User: The target is UPF0235 protein H0Z19_03330 from Archaeoglobus: MSKIEDAIKEVKDGVLISLHVSPGSKDVSFGYDEWRKAIEVKLKSPAKEGKANRELLNIFKEIFGEAEIVSGEKSRSKVLKVKGDKDSVVERLRELIG

The starting nanobody, numbered sequentially along its chain, is: QVQLQESGGGSVQAGGSLRLSCVASGSISRIIVMDWYRQAPGKQRELVAGINSIDITRYGDFVKGRFTISRDNAKNTVYLQMDSLKPEDTAVYYCAAELDDDGAPDGRYWGHGTQVTVSS

A model of the two together, with the target as the first chain:
Amino acid sequence: MSKIEDAIKEVKDGVLISLHVSPGSKDVSFGYDEWRKAIEVKLKSPAKEGKANRELLNIFKEIFGEAEIVSGEKSRSKVLKVKGDKDSVVERLRELIG
Amino acid sequence: QVQLQESGGGSVQAGGSLRLSCVASGSISRIIVMDWYRQAPGKQRELVAGINSIDITRYGDFVKGRFTISRDNAKNTVYLQMDSLKPEDTAVYYCAAELDDDGAPDGRYWGHGTQVTVSS
Repeated sequence: MSKIEDAIKEVKDGVLISLHVSPGSKDVSFGYDEWRKAIEVKLKSPAKEGKANRELLNIFKEIFGEAEIVSGEKSRSKVLKVKGDKDSVVERLRELIG
Repeated sequence: QVQLQESGGGSVQAGGSLRLSCVASGSISRIIVMDWYRQAPGKQRELVAGINSIDITRYGDFVKGRFTISRDNAKNTVYLQMDSLKPEDTAVYYCAAELDDDGAPDGRYWGHGTQVTVSS
């Protein structure tokens, strides 16, 4: 049973991903936060002037083609919508996490 | 700002059930996570259950399938159905909300709590 799948919900035109974002990190990295049932994303950009949000969106657009923040614009707890189906998004995220 | 009001607490015998409610008011459109926490005397406050804006739910390990969190968006209310209650579930239960804003000191707003007492 995939724990990553617990952070993801398929909808008509894409996939919703629950994220917990940590800005100001040394390197970009992906993990799974079992406590929050969310994909943990560490970003290099600081949490000000929308920099972390832009970095987050650029990364996810590169991976999935399209991405938008649908909840949590000013919070570390975010929901993104990306293009794809649940199985393909889960597989791609598993590869990123390791 | 958000105000949270818990209700549904009380006394019950072990093995019994209770349903807690949390009604949210104020800037409710900004709520992105709703949680239930509990605190027993002399213990730290601990997560019981949570639900996010897309209905992904999480539970504390001690819950072991006994409790269910749910939401009624039309009533701005989050529920905690508590079944198979044990004396160790005795605690004050708090509703908490995480908002999509930068004004909250710790990122959360808290209710006043409701007492749950489970007798053996």

All structures and binding effects here are computed rather than measured, and may be mistaken.

How would you characterise the impact of D100→G, in the binder's CDR3, on the bound state?

Model: The bound state is predicted to be destabilised. Binder D100 rests against the target loop G72, E73 and K74 and hydrogen-bonds to the backbone of E73 and K74. Glycine has no side chain to hold that loop, which probably explains the loss, though the variant has no reliable pose. D100 stays.

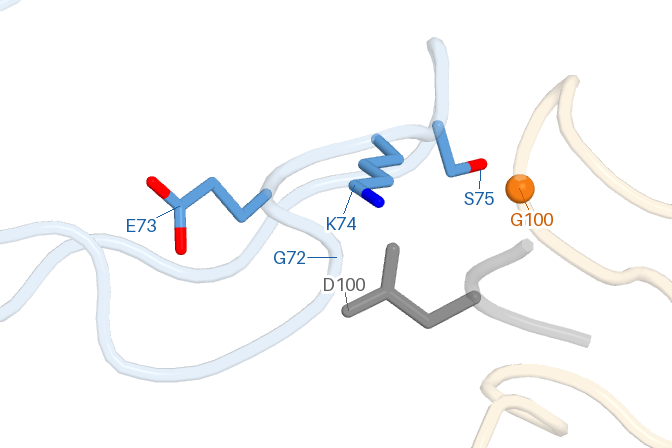
D100→G beside target G72, E73, K74 and S75, with the old side chain gray, the new residue orange and the target's residues blue. In every panel, a dashed line is a polar contact in that particular model; the discussion ignores those that don't recur across predictions.

User: Pick the word for binding with E98→A, also in CDR3: stronger or weaker?

Model: Much weaker, by prediction. Binder E98 hydrogen-bonds to target S75 and S77, which alanine's methyl group cannot do. The variant's placement is uncertain, but losing that polar anchor is a plausible cause. The replacement is dropped.

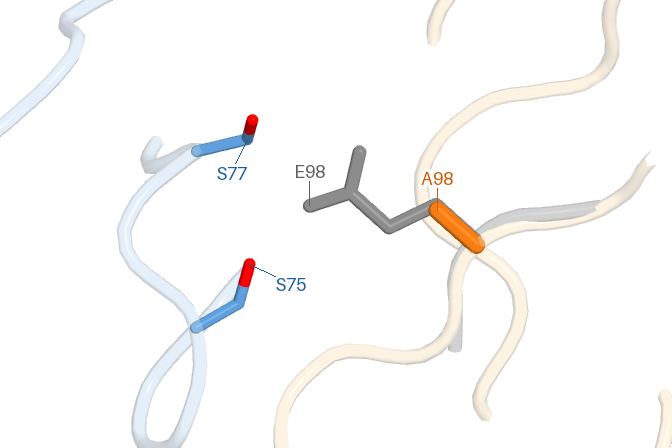
E98→A laid onto the parent's pose, with target S75 and S77.

User: Is the CDR2 variant N52→R a stronger or weaker binder than the parent sequence?

Model: Far weaker in the model, so N52 stays. This compact binder amide hydrogen-bonds to S18 on a target strand. Arginine may be too long for the space, although its own contacts cannot be assigned with confidence.

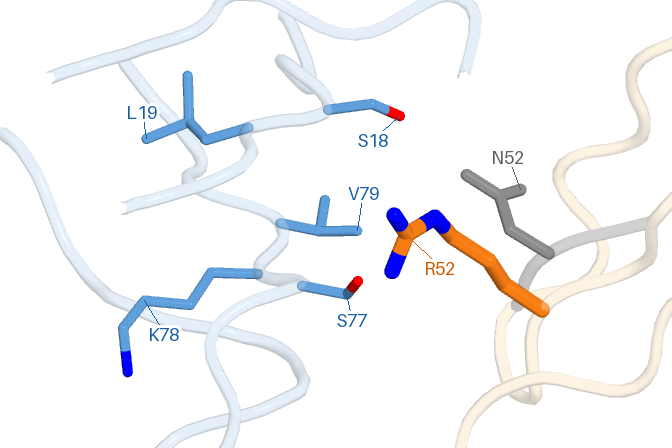
N52→R near target S18, L19, S77, K78 and V79.

User: What does E98→Y + L99→Y in CDR3 do to the bound state?

Model: It is predicted to destabilise it greatly. Binder E98 bonds to target S75 and S77, while L99 only grazes S75. The bulky rings may disrupt this arrangement, but no dependable pose emerges and their effects cannot be separated. Neither is kept.

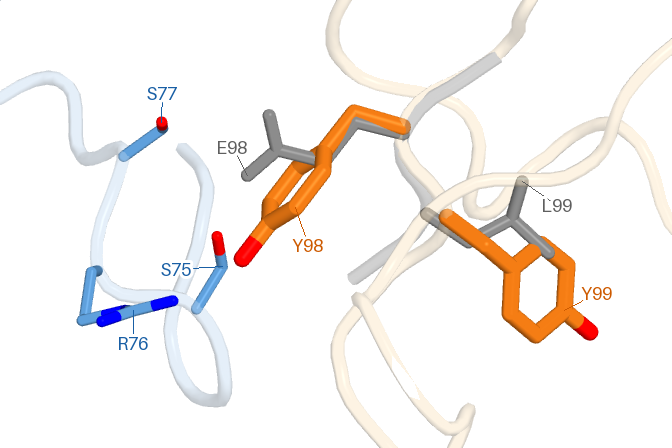
E98→Y + L99→Y overlaid on the parent's pose, with target S75, R76 and S77.

User: Stronger or weaker: which describes I54→R + I56→L in CDR2?

Model: Weaker, by a large computed margin. Binder I54 lies against target L16 and V79 and makes a backbone hydrogen bond to K9, while binder I56 meets target A7. Arginine would bring charge to a hydrophobic patch, and leucine branches differently from isoleucine. Either could contribute, as the new geometry is unresolved. Both isoleucines remain.

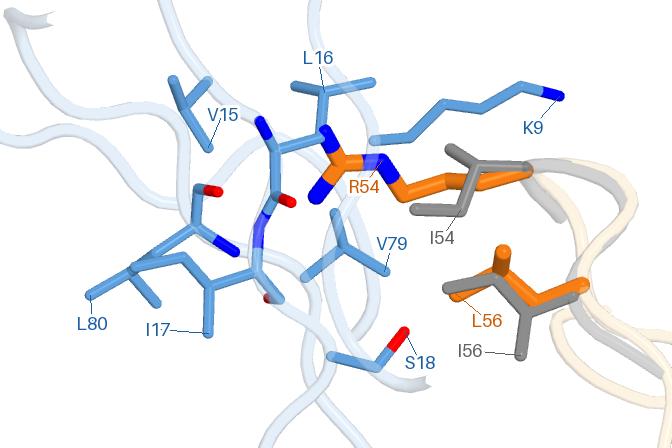
I54→R + I56→L set on the parent's pose, near target K9, L16, S18 and V79.

User: Does I56→Q alone bind more strongly or more weakly than the parent sequence?

Model: Much more weakly, according to the prediction, and it is discarded. Binder I56 offers a nonpolar surface to A7 in a target helix. Flexible, polar glutamine probably suits that methyl group poorly, though the model cannot place this variant reliably.

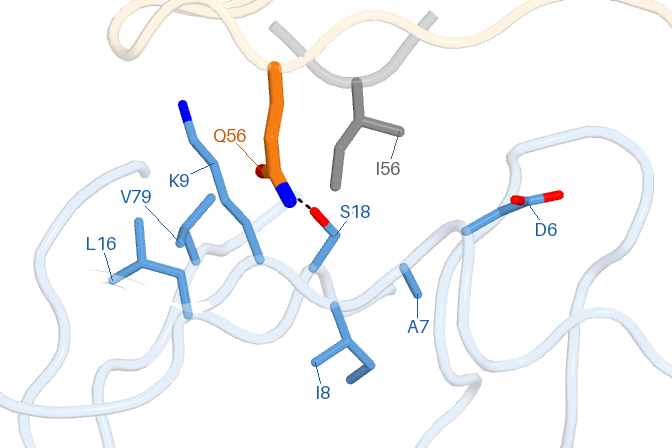
I56→Q with target D6, A7, I8 and K9 among the surrounding residues.

User: How does I56→Y + T57→G in CDR2 affect the bound state?

Model: The modelled bound state is strongly destabilised. In the parent sequence, I56 contacts target A7 and T57 just brushes target K37. With no trustworthy pose for the variant, the reasons are guesses: tyrosine may be too large, and glycine may loosen the loop. Neither carries forward.

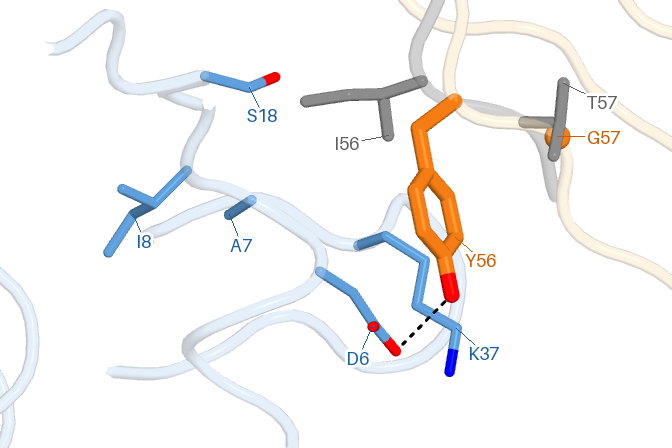
I56→Y + T57→G near target D6, A7, I8, S18 and K37.

User: Choose a word for binding with N52→T + D101→Y, in CDR2 and CDR3: stronger or weaker?

Model: Far weaker, as computed. Binder N52 bonds to target S18, whereas D101 hardly reaches target K74. Threonine can hydrogen-bond but may be too short here. The binding geometry is unclear and the tyrosine could share the blame. Both are dropped.

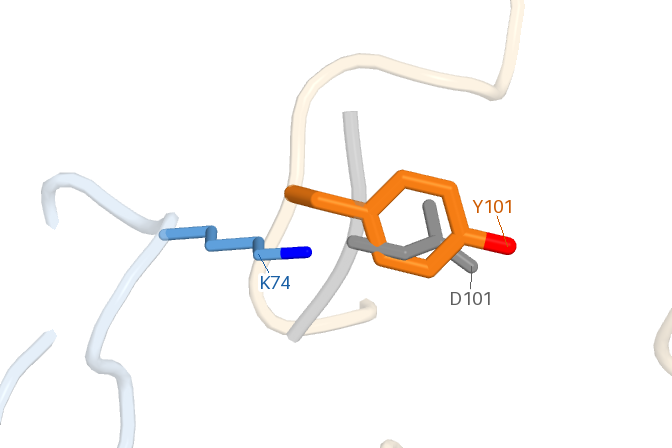
D101→Y laid onto the parent's pose, beside target K74.

User: Is I32→S + N52→L, in CDR1 and CDR2, stronger or weaker than the parent sequence?

Model: It is expected to be much weaker and is not kept. Binder I32 sits against target G72 and S77, and serine would offer them less surface. Leucine is close to asparagine in size but cannot hydrogen-bond to target S18. Both losses are plausible, though no settled pose confirms them.

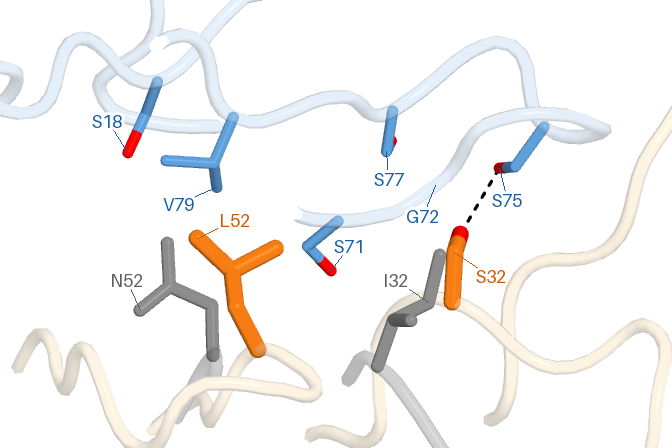
I32→S + N52→L near target S18, S71, G72 and S77.

User: How would you describe the effect of I32→T alone on the bound state?

Model: It is destabilising in the prediction. Threonine keeps isoleucine's branching but is smaller and more polar, so it may cover target G72 and S77 less well. Its actual contacts remain uncertain, and I32 is retained.

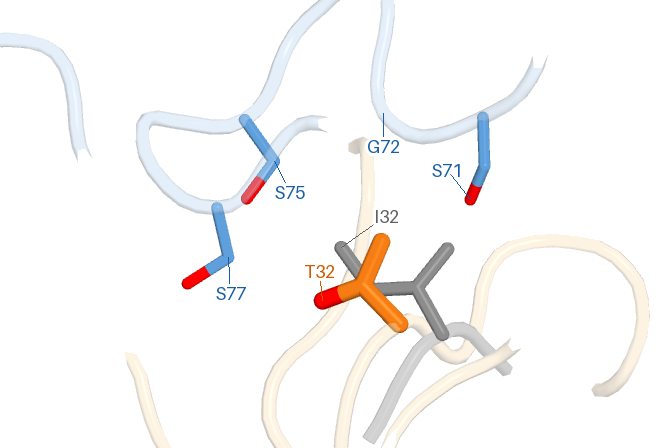
I32→T beside target S71, G72, S75 and S77.

User: Which word fits binding with N52→Y + L99→P, stronger or weaker?

Model: Weaker, with a large predicted loss. Tyrosine may crowd the spot where binder N52 bonds to target S18. Binder L99 scarcely meets target S75, but proline could bend CDR3. The variant cannot be confidently positioned, and the parent sequence stands.

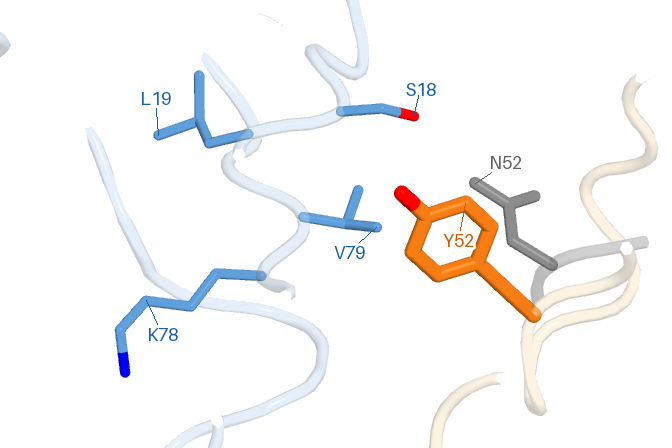
N52→Y near target S18, L19, K78 and V79.

User: Is the L99→H variant a stronger or weaker binder than the parent sequence?

Model: Far weaker by prediction, so it is set aside. Binder L99 has only a glancing contact with target S75, and the histidine variant yields no reliable pose. The contacts do not explain so large a change.

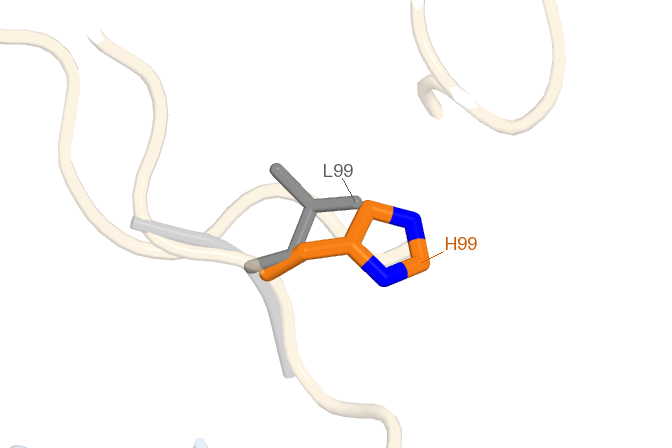
L99→H, with no target residue near enough to draw.

User: What is the impact of L99→F on the bound state?

Model: The bound state is predicted to be stabilised, and this becomes the parent sequence. Like leucine, F99 only skims target S75. Elsewhere, binder I56 gains packing and T57 a backbone hydrogen bond with target K37, while binder E98 loses its bond to target S75 and D100 its packing on target E73. The benefit looks indirect: perhaps a nonpolar ring supports CDR3 in a way that polar histidine does not.

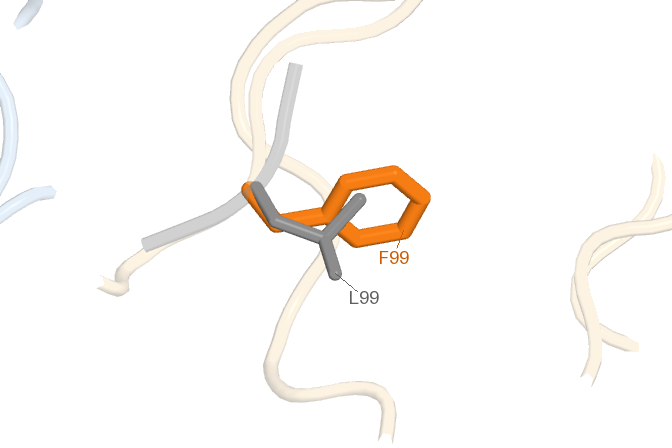
L99→F, with no target residue within drawing distance.

User: Pick the word for binding with R58→Y in CDR2: stronger or weaker?

Model: Stronger in the model, and it carries forward. Binder R58 hydrogen-bonds to the backbone of target W35 and lies along R36 and K37. Tyrosine gives up that bond but packs against W35, R36 and K37, and binder D35 gains a salt bridge to target R36. Removing a positive charge beside this basic patch probably helps.

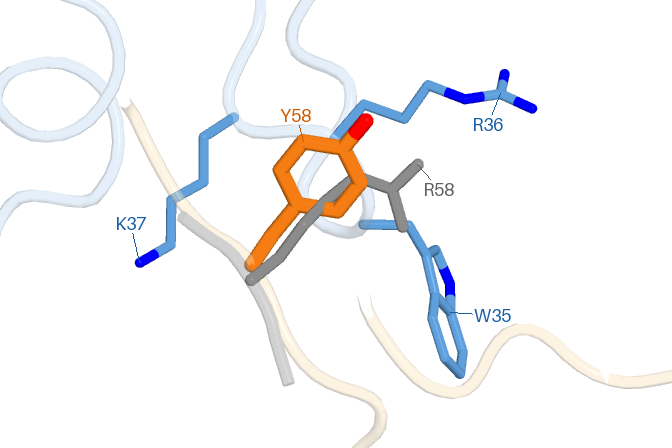
R58→Y with target W35, R36 and K37.

User: Is D35→L + D55→Y, in CDR1 and CDR2, stronger or weaker than this parent sequence?

Model: Weaker, as predicted. Binder L35 loses the salt bridge to target R36 and finds no lasting contact, while position 55 only grazes target K9 with either side chain. Packing of binder I32 on target S75 and I54 on target K9 also disappears. The lost bridge is a likely cause, though it is not isolated. Both aspartates stay.

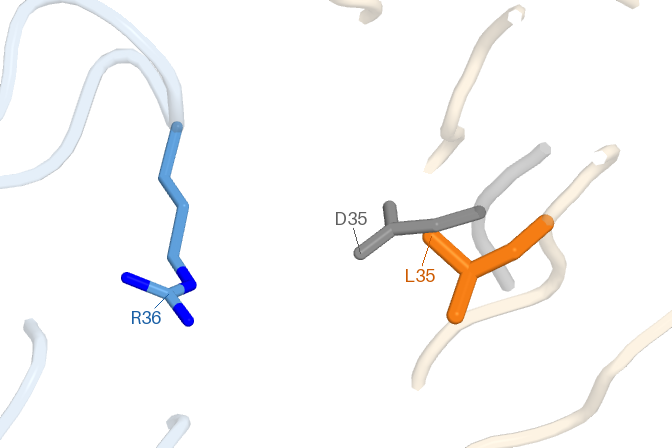
D35→L beside target R36.

User: How does the bound state respond to R30→E + S53→V, in CDR1 and CDR2?

Model: It is computed to be stabilised, and both replacements join the parent sequence. Binder R30 hardly contacts target V70, whereas E30 hydrogen-bonds to target S71. Binder V53 gives up serine's bond to S71 and only brushes S71 and V79. Binder I32 gains packing on target S71 and loses it on S75, and binder I56 loses contact with target K9. Glutamate may also suit nearby target K74 better than arginine, but neither replacement can be credited alone.

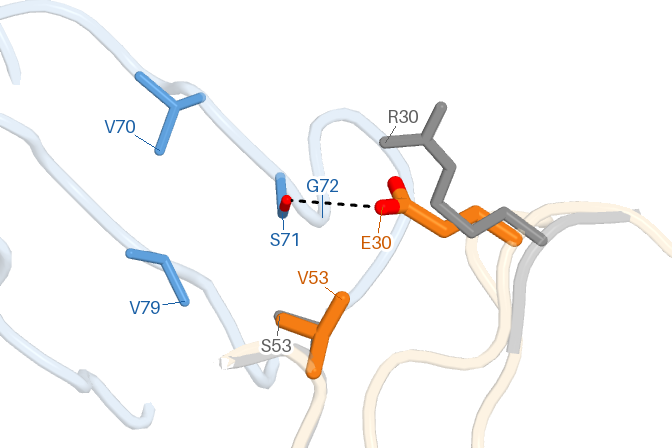
R30→E + S53→V with target V70, S71, G72 and V79.

User: Stronger or weaker for binding with D35→Y + Y58→Q?

Model: Much weaker in the prediction. Binder Y35 barely reaches target R36, so the salt bridge goes, and binder framework residue Y37 loses its hydrogen bond to R36. Binder Q58 bonds to the backbone of target W35 and still meets R36 and K37, but no longer packs against W35. Together these changes appear to loosen the hold on this patch. Neither is adopted.

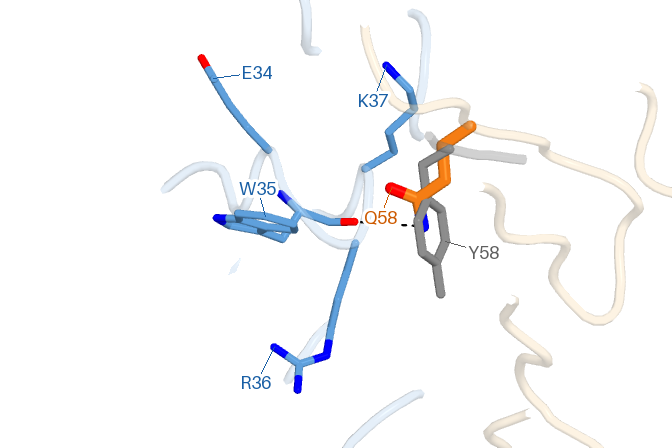
Y58→Q near target E34, W35, R36 and K37.

User: Does D35→N + Y58→I make a stronger or weaker binder than the parent sequence?

Model: A far weaker one, by computation, so the parent sequence is unchanged. Neutral asparagine cannot form the salt bridge to target R36, and isoleucine lacks the flat ring that lies against target W35, R36 and K37. Either may matter, as the variant's pose is unresolved.

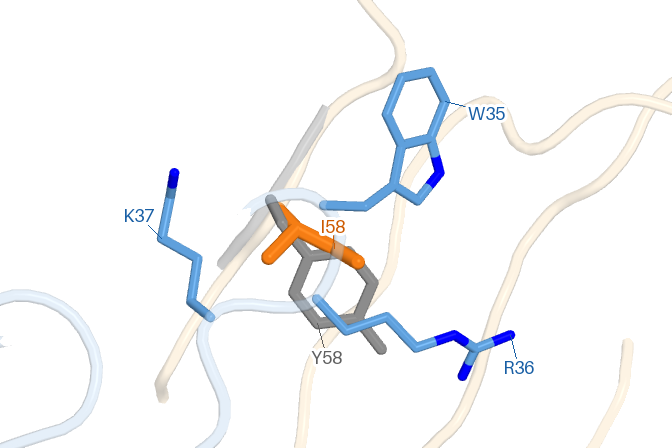
Y58→I overlaid on the parent's pose, with target W35, R36 and K37.

User: How would you characterise the impact of I32→S alone on the bound state?

Model: It is predicted to be greatly destabilised, and I32 stays. Binder I32 fits against target S71, G72 and S77, while serine makes only faint contact with G72, S75 and S77. A new hydrogen bond from binder D100 to the backbone of target G72 does not compensate. Taken with the threonine variant, this suggests that the position needs nonpolar bulk.

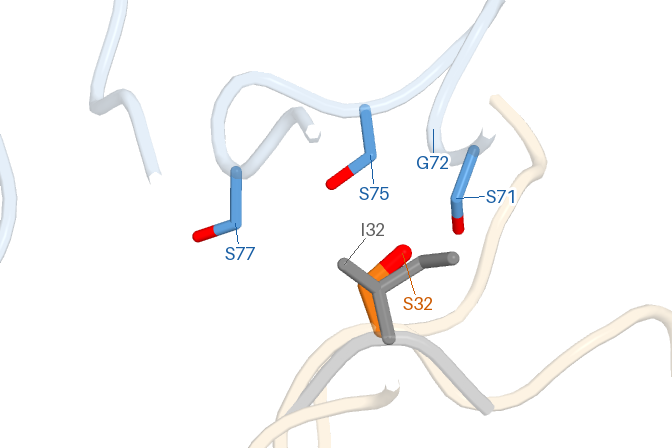
I32→S beside target S71, G72, S75 and S77.

User: Which design is best overall?

Model: The one carrying R30→E + S53→V + R58→Y + L99→F. It is predicted to bind far better than the starting nanobody, with a confidently modelled interface.

Its sequence is: QVQLQESGGGSVQAGGSLRLSCVASGSISEIIVMDWYRQAPGKQRELVAGINVIDITYYGDFVKGRFTISRDNAKNTVYLQMDSLKPEDTAVYYCAAEFDDDGAPDGRYWGHGTQVTVSS

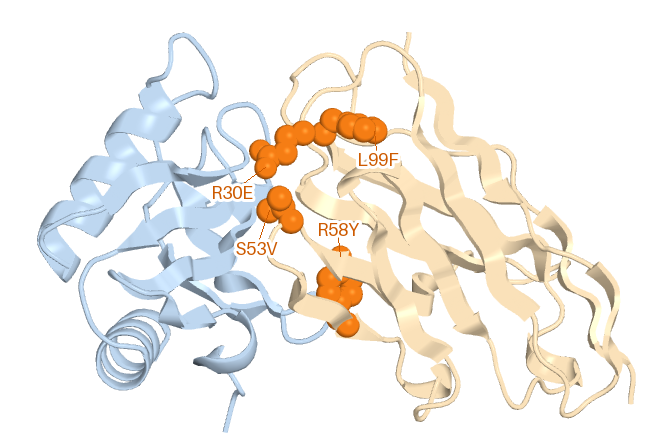
The final complex, with the target pale blue, the binder pale orange and the side chains that differ from the start as orange spheres.

User: What does this target want from a binder?

Model: Around target W35, R36 and K37, the predictions favour aromatic packing and complementary charge: binder Y58 across the patch, D35 and Y37 engaging R36, and framework L47 against W35.

Along the target stretch from S71 to S77, they favour hydrophobic binder I32 alongside acidic hydrogen-bond partners: E30 for target S71, E98 for S77, and D100 for the backbone of E73 and K74. The support for E30 comes only together with V53. Phenylalanine is preferred at binder position 99, apparently indirectly.

In CDR2, they favour compact, polar N52 facing target S18, with I54 against target L16 and V79 and I56 against A7 and K37.

They disfavour small polar side chains at binder position 32, arginine at 52 or 58, glutamine at 56, histidine at 99, and trimming away the acids at 98 or 100. Losing D35 or I54 also looks unfavourable, although that evidence comes only from paired replacements.